# Designing a nanobody against a helical face of an Aeromonas phasin

## The site and the starting interface

The target is a phasin family protein from Aeromonas; phasins are best known for coating the polyester storage granules of bacteria.

Target sequence: MMNMDVIKSFTEQMQGFAAPLTRYNQLLASNIEQLTRLQLASANAYAELGLNQLQAVGKVQDAQSLAALGQQFKEELDALTADGIKKSTGKA

The binder is a nanobody, a single antibody domain that reaches its target mainly through three loops, CDR1, CDR2 and CDR3.

Starting binder sequence: QVQLQESGGGLVQAGGSLRLSCAASGSITRFSNMGWYRQAPGKQREFVAISLTRLPLYAGSVKGRFTISRDNAKNTVYLQMNSLEPEDTAVYYCNVESGGLEYWGQGTQVTVSA

The predicted pose of the binder on its target:
């Protein structure tokens, strides 16, 4: 027959063990949520850039302007990728 | 949704200058295309100038006289109109393209007297 003091001590050890595990799970879920939000924001930014570029392509009527628009698109793509790397590594 | 507020129109003598402003609010990004069209009485609305993100394009009739610029921190596009002529008299409309959609302002009257 187990002593009530032994049962209480075992219960307290199990609660002490469960609390750190619960906190670890909460931190993991928060990190996954933040990463998911960053990925969605990045996808939206790329989509917005692409849609606005398609609207812009419809307005240019000469090769020089089309080339300039293409160069701008590349620059904005590179900037979005660089910004995404900074946010993913925690380096703002 | 994007809301546009134009300002800066008015009456000016030929050879004078005006600066139009269009402030955009709502869901707009730095990738937007922002610009200006105008409509004189009895004529179709015609292109004046647009900033394709950062790339400016101008109608031939205003090139060299008008300058488009933008302030992305304020989501505002400007049209500096110099050497104004009576033929520039029109209602000037702000135009914004963002996310595959198109938005128009209510227009601001510009009148250039001889």
């Amino acid at each position: 027959m187990m002593n009530m003091d032994v049962i209480k001590s075992f219960t307290e050890q199990m609660q002490g063990f469960a609390a750190p595990l619960t906190r670890y799970n909460q931190l993991l879920a928060s990190n996954i949520e933040q990463l998911t939000r960053l990925q969605l924001a990045s996808a939206n930014a790329y989509a917005e850039l692409g849609l606005n570029q398609l609207q812009a392509v419809g307005k240019v009527q000469d090769a020089q302007s089309l080339a300039a628009l293409g160069q701008q698109f590349k620059e904005e793509l590179d900037a979005l990728t660089a910004d995404g790397i900074k946010k993913s590594t925690g380096k703002a | 949704q994007v809301q546009l507020q134009e300002s800066g129109g008015g009456l000016v003598q030929a050879g004078g200058s005006l600066r139009l402003s269009c402030a955009a609010s709502g869901s707009i990004t730095r990738f937007s295309n922002m610009g200006w069209y105008r409509q004189a009485p009895g004529k179709q609305r015609e292109f004046v100038a647009i900033s394709l993100t950062r790339l400016p394009l101008y109608a031939g009739s205003v090139k060299g006289r008008f300058t488009i610029s933008r302030d992305n921190a304020k989501n505002t596009v400007y049209l500096q109109m110099n050497s104004l002529e009576p033929e520039d008299t029109a209602v000037y409309y702000c135009n914004v393209e963002s996310g595959g959609l198109e938005y128009w302002g209510q227009g601001t009257q510009v009148t250039v007297s001889a």

Residues are numbered sequentially along each chain as shown.

The site poses a mixed chemical problem. It is a helical surface where small greasy patches (the target's A45, L49, A56, A68, L69 and L80) sit among acids (E48, E75, E76), a lysine (K59) and polar side chains (N52, Q55, Q72). A binder has to cover the grease without stranding the charges.

In the starting model, F31 and N33 of CDR1 lay over the stretch around N52, CDR2 ran along A56, L69 and Q72 with R54 facing the acids, and CDR3 placed E97 against K59. Structures and binding outcomes alike were computed with a model, and nothing was measured in the laboratory.

## The CDR2 ridge

The first variant carried L52E and R54H, both in CDR2. Adding them to the binder was predicted to make binding much weaker, so the working design stayed as it was. L52 had covered the target's A56 and L69, while R54 had formed salt bridges with E75 and E76. The model gave no dependable placement for either new side chain. A likely reason is charge: one replacement put an acid on a greasy patch, and the other weakened a positive charge facing acids.

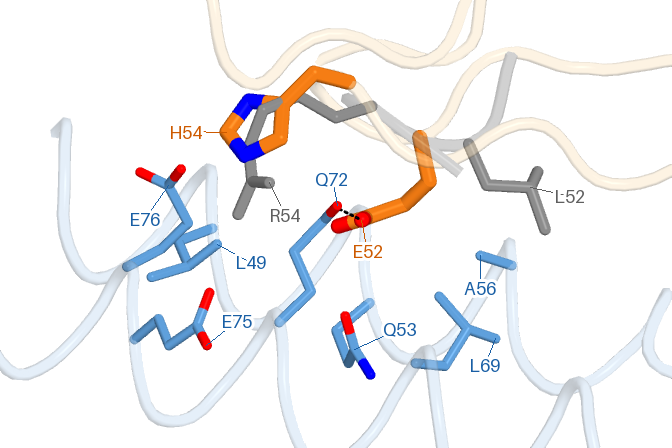
Close-up of L52E and R54H, with the old side chains in gray, the new ones in orange and target residues including A56, L69, Q72, E75 and E76 in blue. In every panel, a dashed line is a polar contact in that particular model; the text goes by what most predictions agree on, which may be fewer bonds.

The next variant paired R54G with G100K in CDR3. Against the target, it was predicted to perform far worse than the working design, which was kept. G100 had offered only a backbone hydrogen bond to the target's Q55. Neither replacement was placed reliably, so the new contacts are unknown. Glycine has no side chain with which to answer E75 and E76, which probably hurt, though the share owed to K100 cannot be separated.

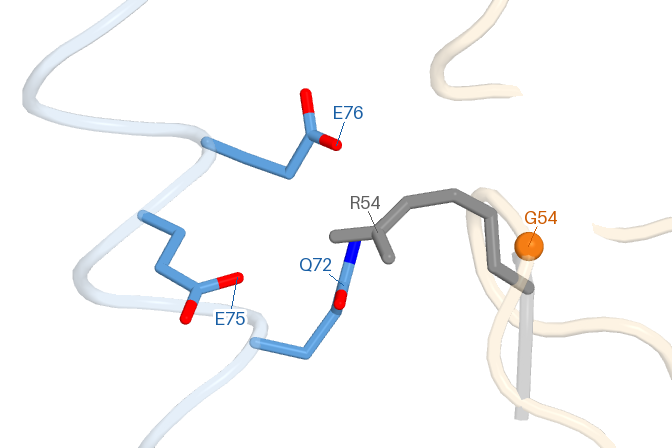
Close-up of R54G beside the target's Q72, E75 and E76.

## Between CDR1 and CDR3

N33R in CDR1 came together with E97N in CDR3. Against the working design, the pair was predicted to lose heavily on binding, and it was not kept. N33 had used its side chain to hydrogen-bond the backbone of the target's N52, and E97 had lain against Q55 while forming a salt bridge with K59. The model settled on no trustworthy position for R33 or N97. Asparagine is neutral, so N97 could not have replaced the salt bridge to K59, a plausible part of the loss.

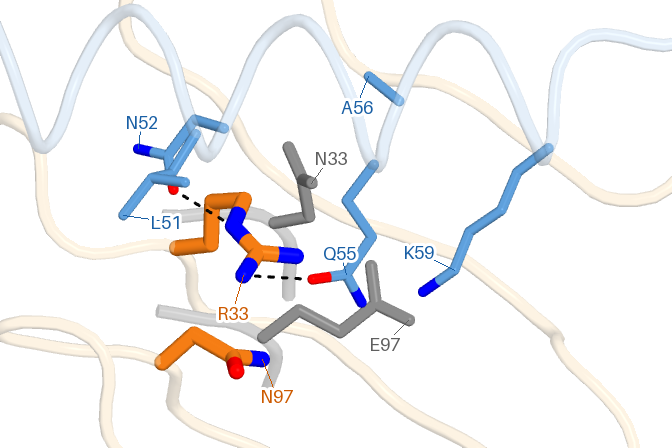
Close-up of N33R and E97N with the target's N52, Q55, A56 and K59 among the residues drawn.

## The far end of CDR2

L57Y was a single replacement at the end of CDR2. With it in place, the binder was predicted to outperform the working design, and it became the new one. L57 had made only slight contact with the target's K59, V60 and S65. Y57 lay firmly against V60 and S65, and its side chain hydrogen-bonded the backbone of Q61. Tyrosine probably suits this spot because it offers both an aromatic surface and a polar hydroxyl.

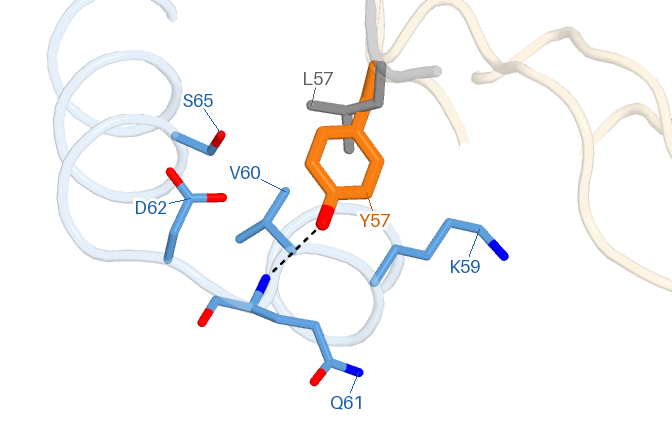
Close-up of L57Y near the target's K59, V60, Q61, D62 and S65.

The following variant combined T53Y, R54H and Y57T, all in CDR2. Adding them was predicted to make binding much weaker, and the working design was retained. T53 had rested on the target's Q72, R54 had bridged E75 and E76, and Y57 had held V60, Q61 and S65. None of the new side chains was placed with confidence. Threonine is much smaller than tyrosine and probably covered less of the surface, but the three effects cannot be told apart.

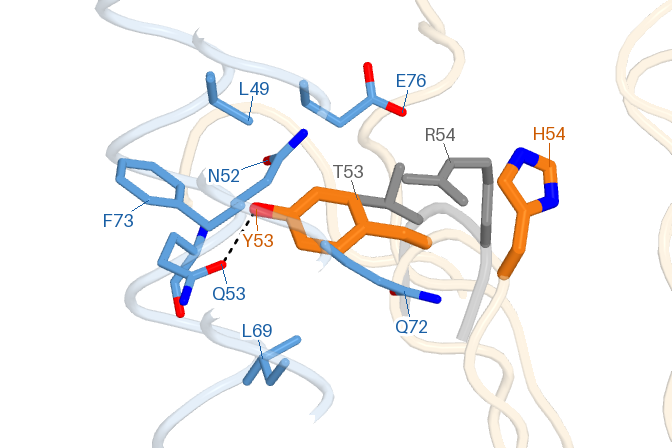
Close-up of T53Y and R54H with the target's N52, Q72 and E76 among the residues drawn.

## The tip of CDR3

G100Q was a single replacement in CDR3. Against the target, this variant was predicted to perform on par with the working design, which therefore stayed in place. G100 had only grazed L51, N52 and Q55, whereas Q100 lay against L51. Nearby, L52 gained contact with K59 and G99 gained a backbone hydrogen bond to Q55, but the framework residue Y37 lost its hydrogen bond to K59. Those gains and losses may roughly have cancelled.

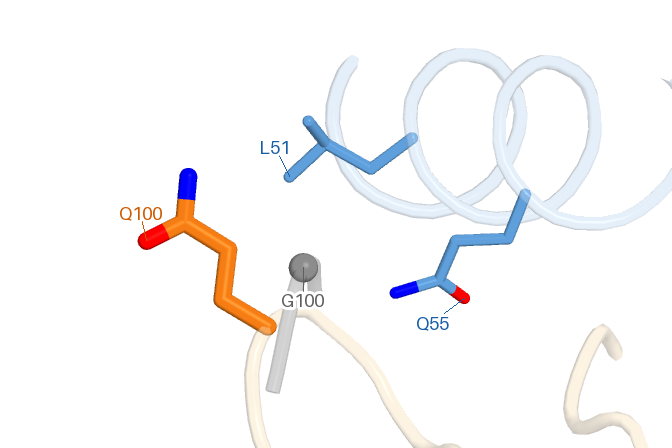
Close-up of G100Q beside the target's L51 and Q55.

## CDR1 over the helices

F31W and S32T were neighbouring replacements in CDR1. Against the working design, the pair was predicted to win on binding, and it was carried forward. F31 had covered A45, L49, E76 and L80 on the target. W31 kept that ground, added E48 and N52, and gained a hydrogen bond to E76. Residue 32 only grazed N52 both before and after, so the tryptophan's larger aromatic surface is the likelier source of the gain, although the two were never separated.

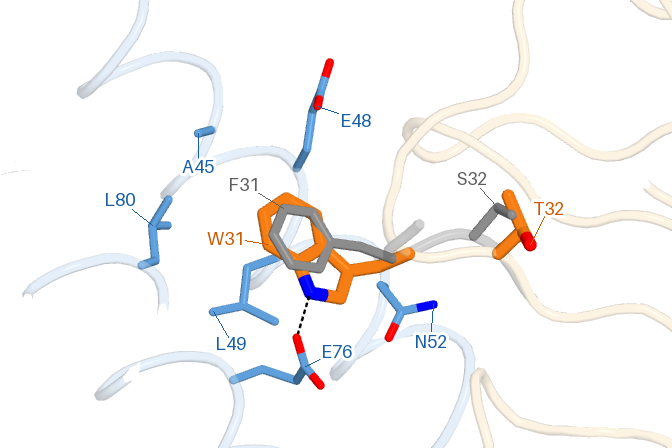
Close-up of F31W and S32T with the target's A45, E48, L49, N52, E76 and L80.

N33S was tried alone, at the centre of CDR1's contact. With it in place, the binder was predicted to underperform the working design by a wide margin, and it was dropped. N33 had made a hydrogen bond to the target's N52; S33 had no reliable modelled position. Serine is shorter than asparagine and may simply not have reached N52.

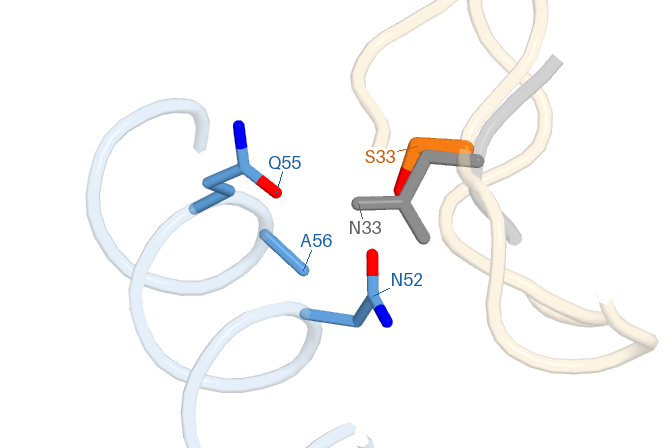
Close-up of N33S near the target's N52, Q55 and A56.

## Where the loops meet

R54H returned in CDR2, this time with G100E in CDR3. Adding both was predicted to make binding much weaker, and the working design was unchanged. Here the model did place the new residues. H54 kept the backbone hydrogen bond to Q72 but lost the salt bridges to E75 and E76, and E100 found no lasting contact. R30 picked up a salt bridge with E76, yet N33 and T53 lost hydrogen bonds to N52, and Y37 lost its bond to K59. Histidine is shorter than arginine and often uncharged, which probably explains part of the drop.

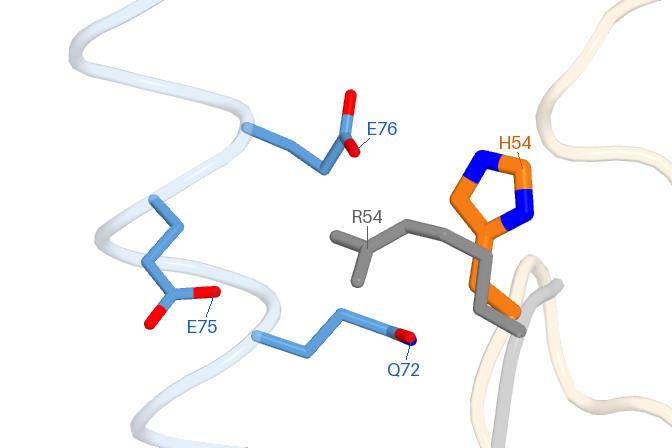
Close-up of R54H beside the target's Q72, E75 and E76.

L52Y in CDR2 was joined by E97T in CDR3. Against the target, this variant was predicted to perform far worse than the working design, which was kept. L52 had nestled against A56, K59 and L69, and E97 had touched Q55 and bridged K59. Neither replacement had a dependable modelled position. Tyrosine is bulkier than leucine and may not have fitted the same space, while threonine has no charge to offer K59.

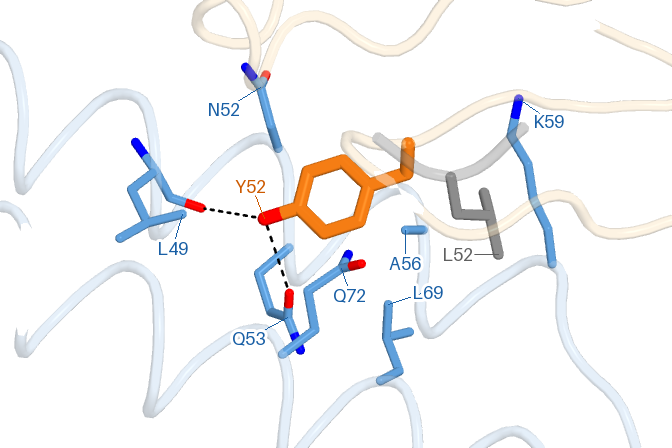
Close-up of L52Y with the target's A56, K59, L69 and Q72 among the residues drawn.

W31N in CDR1 was combined with T53S in CDR2. Against the working design, the pair was predicted to lose on binding, and it was set aside. N31 kept L49, E76 and a backbone hydrogen bond to N52, but gave up A45, E48 and L80. S53 lost the hydrogen bond to N52 and only brushed Q72. Some hydrogen bonds and a salt bridge from R30 to E76 appeared elsewhere without making up the difference. Asparagine is small and polar, a poor substitute for an aromatic ring over greasy residues.

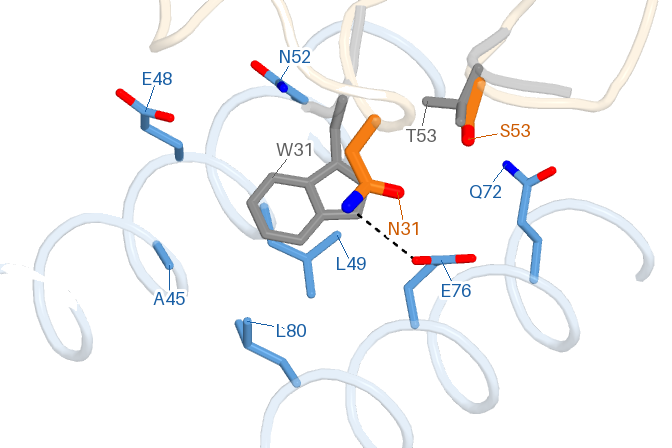
Close-up of W31N and T53S with the target's A45, L49, N52, Q72, E76 and L80 among the residues drawn.

R54Y in CDR2 came with L101Y in CDR3. With both in place, the binder was predicted to underperform the working design by a large margin, so neither was adopted. R54 had bridged E75 and E76, while L101 had given a backbone hydrogen bond to Q55. The model offered no firm position for either tyrosine. Y54 carries no positive charge to pair with the acids, which may account for part of the loss; the contribution of Y101 is unknown.

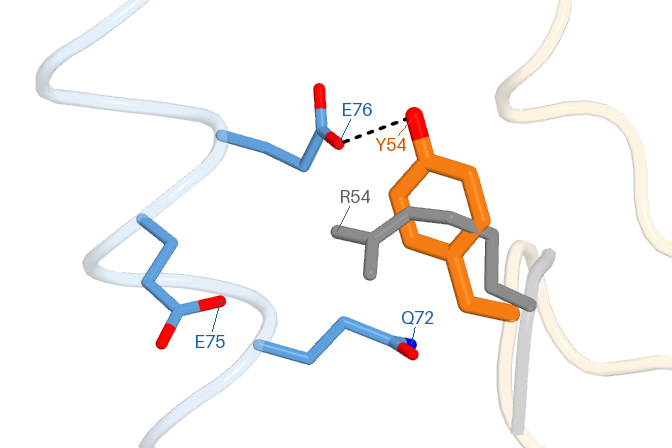
Close-up of R54Y beside the target's Q72, E75 and E76.

## CDR3 beside E48

The next variant joined T29A in CDR1 with S98Q and G99R in CDR3. Adding them was predicted to make binding tighter, and the variant became the working design. T29 had rested on E48, which A29 only grazed, and residue 98 touched Q55 lightly before and after. G99 had barely met L51, whereas R99 lay along E48 and formed a salt bridge with it. R30 also gained a salt bridge with D83, while W31 lost a backbone hydrogen bond to N52. The new opposite-charge pairing at E48 is a plausible cause, but the three replacements were not isolated.

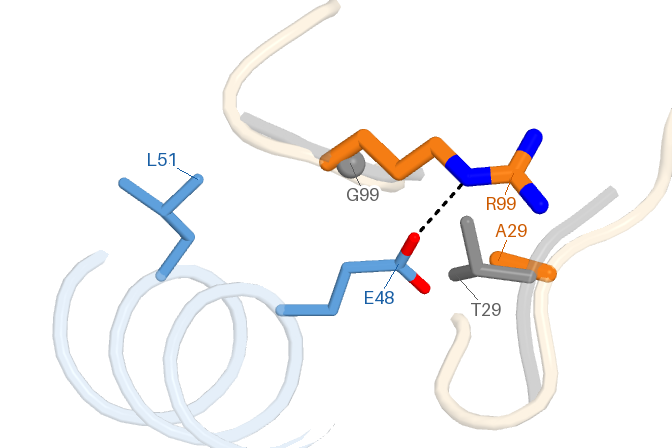
Close-up of G99R and T29A near the target's E48 and L51.

## Both ends of the interface, and E48

W31F in CDR1 was paired with Y57I in CDR2. Against the target, this variant was predicted to perform worse than the working design, which was retained. F31 still covered E48, L49, N52, E76 and L80, but lost A45 and the hydrogen bond to E76. I57 kept V60 but lost S65 and the hydrogen bond to the backbone of Q61. Both replacements removed polar groups that had been in use, a likely cause that leaves their separate shares open.

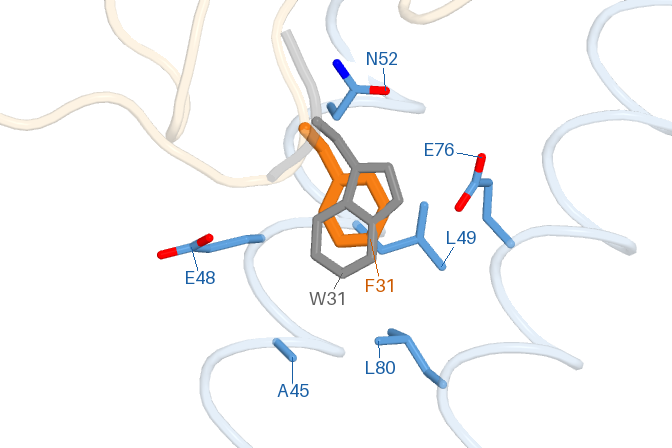
Close-up of W31F with the target's A45, E48, L49, N52, E76 and L80.

I50Y and Y57E were both in CDR2. Against the working design, they were predicted to lose on binding, and they were not kept. Y50 settled more closely on K59 than I50 had. E57 stayed against V60, still hydrogen-bonded the backbone of Q61 and gained a hydrogen bond to S65. Elsewhere, L52 lost its contact with L69. The local contacts do not clearly explain the result; the loss of tyrosine's aromatic surface is one possibility.

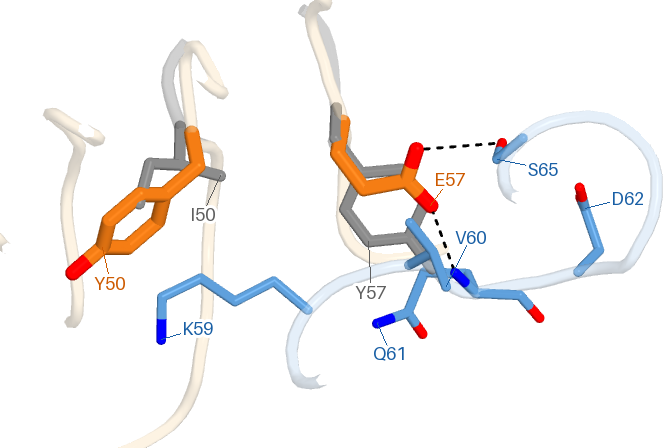
Close-up of Y57E and I50Y near the target's K59, V60, Q61, D62 and S65.

Q98L and R99H were neighbouring replacements in CDR3. With them in place, the binder was predicted to underperform the working design by a wide margin, so the design stood. L98 lost the light contact with Q55. H99 still touched and hydrogen-bonded E48, but the salt bridge was gone. W31 also lost its contact and hydrogen bond with E76, and Y37 its bond to K59. Histidine's weaker positive charge probably contributed, though Q98L changed at the same time.

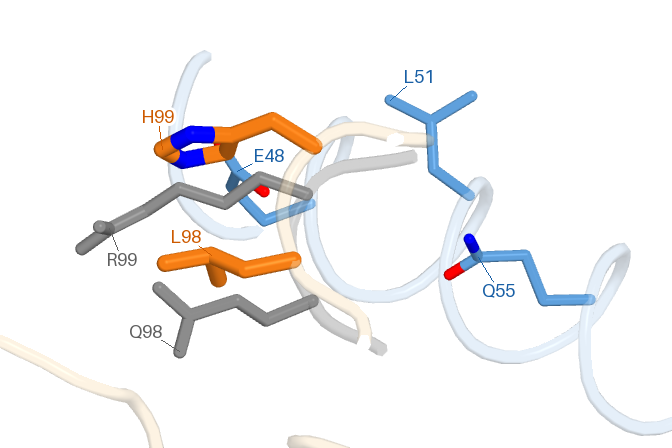
Close-up of R99H and Q98L near the target's E48, L51 and Q55.

## The final design

The best design overall was the one that introduced T29A, S98Q and G99R on top of F31W, S32T and L57Y. It was predicted to bind far better than the starting binder.

Final binder sequence: QVQLQESGGGLVQAGGSLRLSCAASGSIARWTNMGWYRQAPGKQREFVAISLTRLPYYAGSVKGRFTISRDNAKNTVYLQMNSLEPEDTAVYYCNVEQRGLEYWGQGTQVTVSA

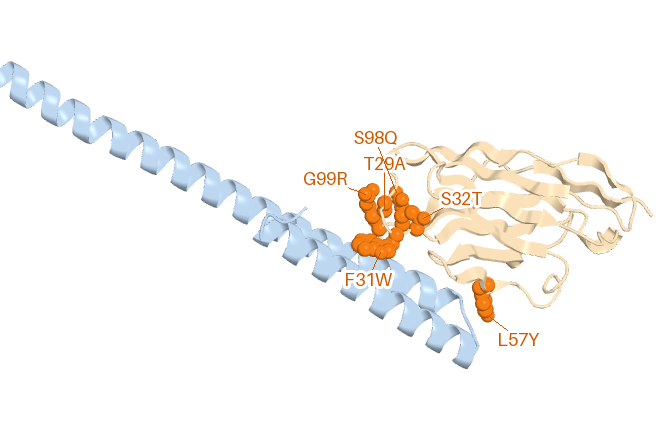
The whole final complex, with the target in pale blue, the binder in pale orange and the side chains that differ from the start as orange spheres.

## What this target wants from a binder

The predictions favor a large aromatic at binder position 31, over the target's A45, L49 and L80. Tryptophan ranked above phenylalanine and asparagine, though always alongside other changes. At position 57 they favor tyrosine against V60, Q61 and S65. It beat leucine on its own, while threonine, isoleucine and glutamate appeared only in weaker combinations.

Charge matching is the second theme. Arginine at 54 faces E75 and E76, and every variant that replaced it, with histidine, glycine or tyrosine, fell far behind, always with a second change present. Glutamate at 97 suits K59; asparagine and threonine there also came with large paired losses. Arginine at 99 appears to suit E48, although its neighbours changed with it each time.

In the centre, asparagine at 33 is best left alone: serine by itself was predicted to cost a great deal. Leucine at 52 suits the patch around A56 and L69, and the predictions give no support for an acid or a tyrosine there.

Position 100 seems more tolerant, since glutamine was neutral; lysine and glutamate were seen only beside changes to R54, so they remain unjudged. Positions 50, 53 and 101 are likewise unresolved. What the predictions advise against is shrinking the aromatics at 31 and 57, or removing the charges that answer E75, E76 and K59.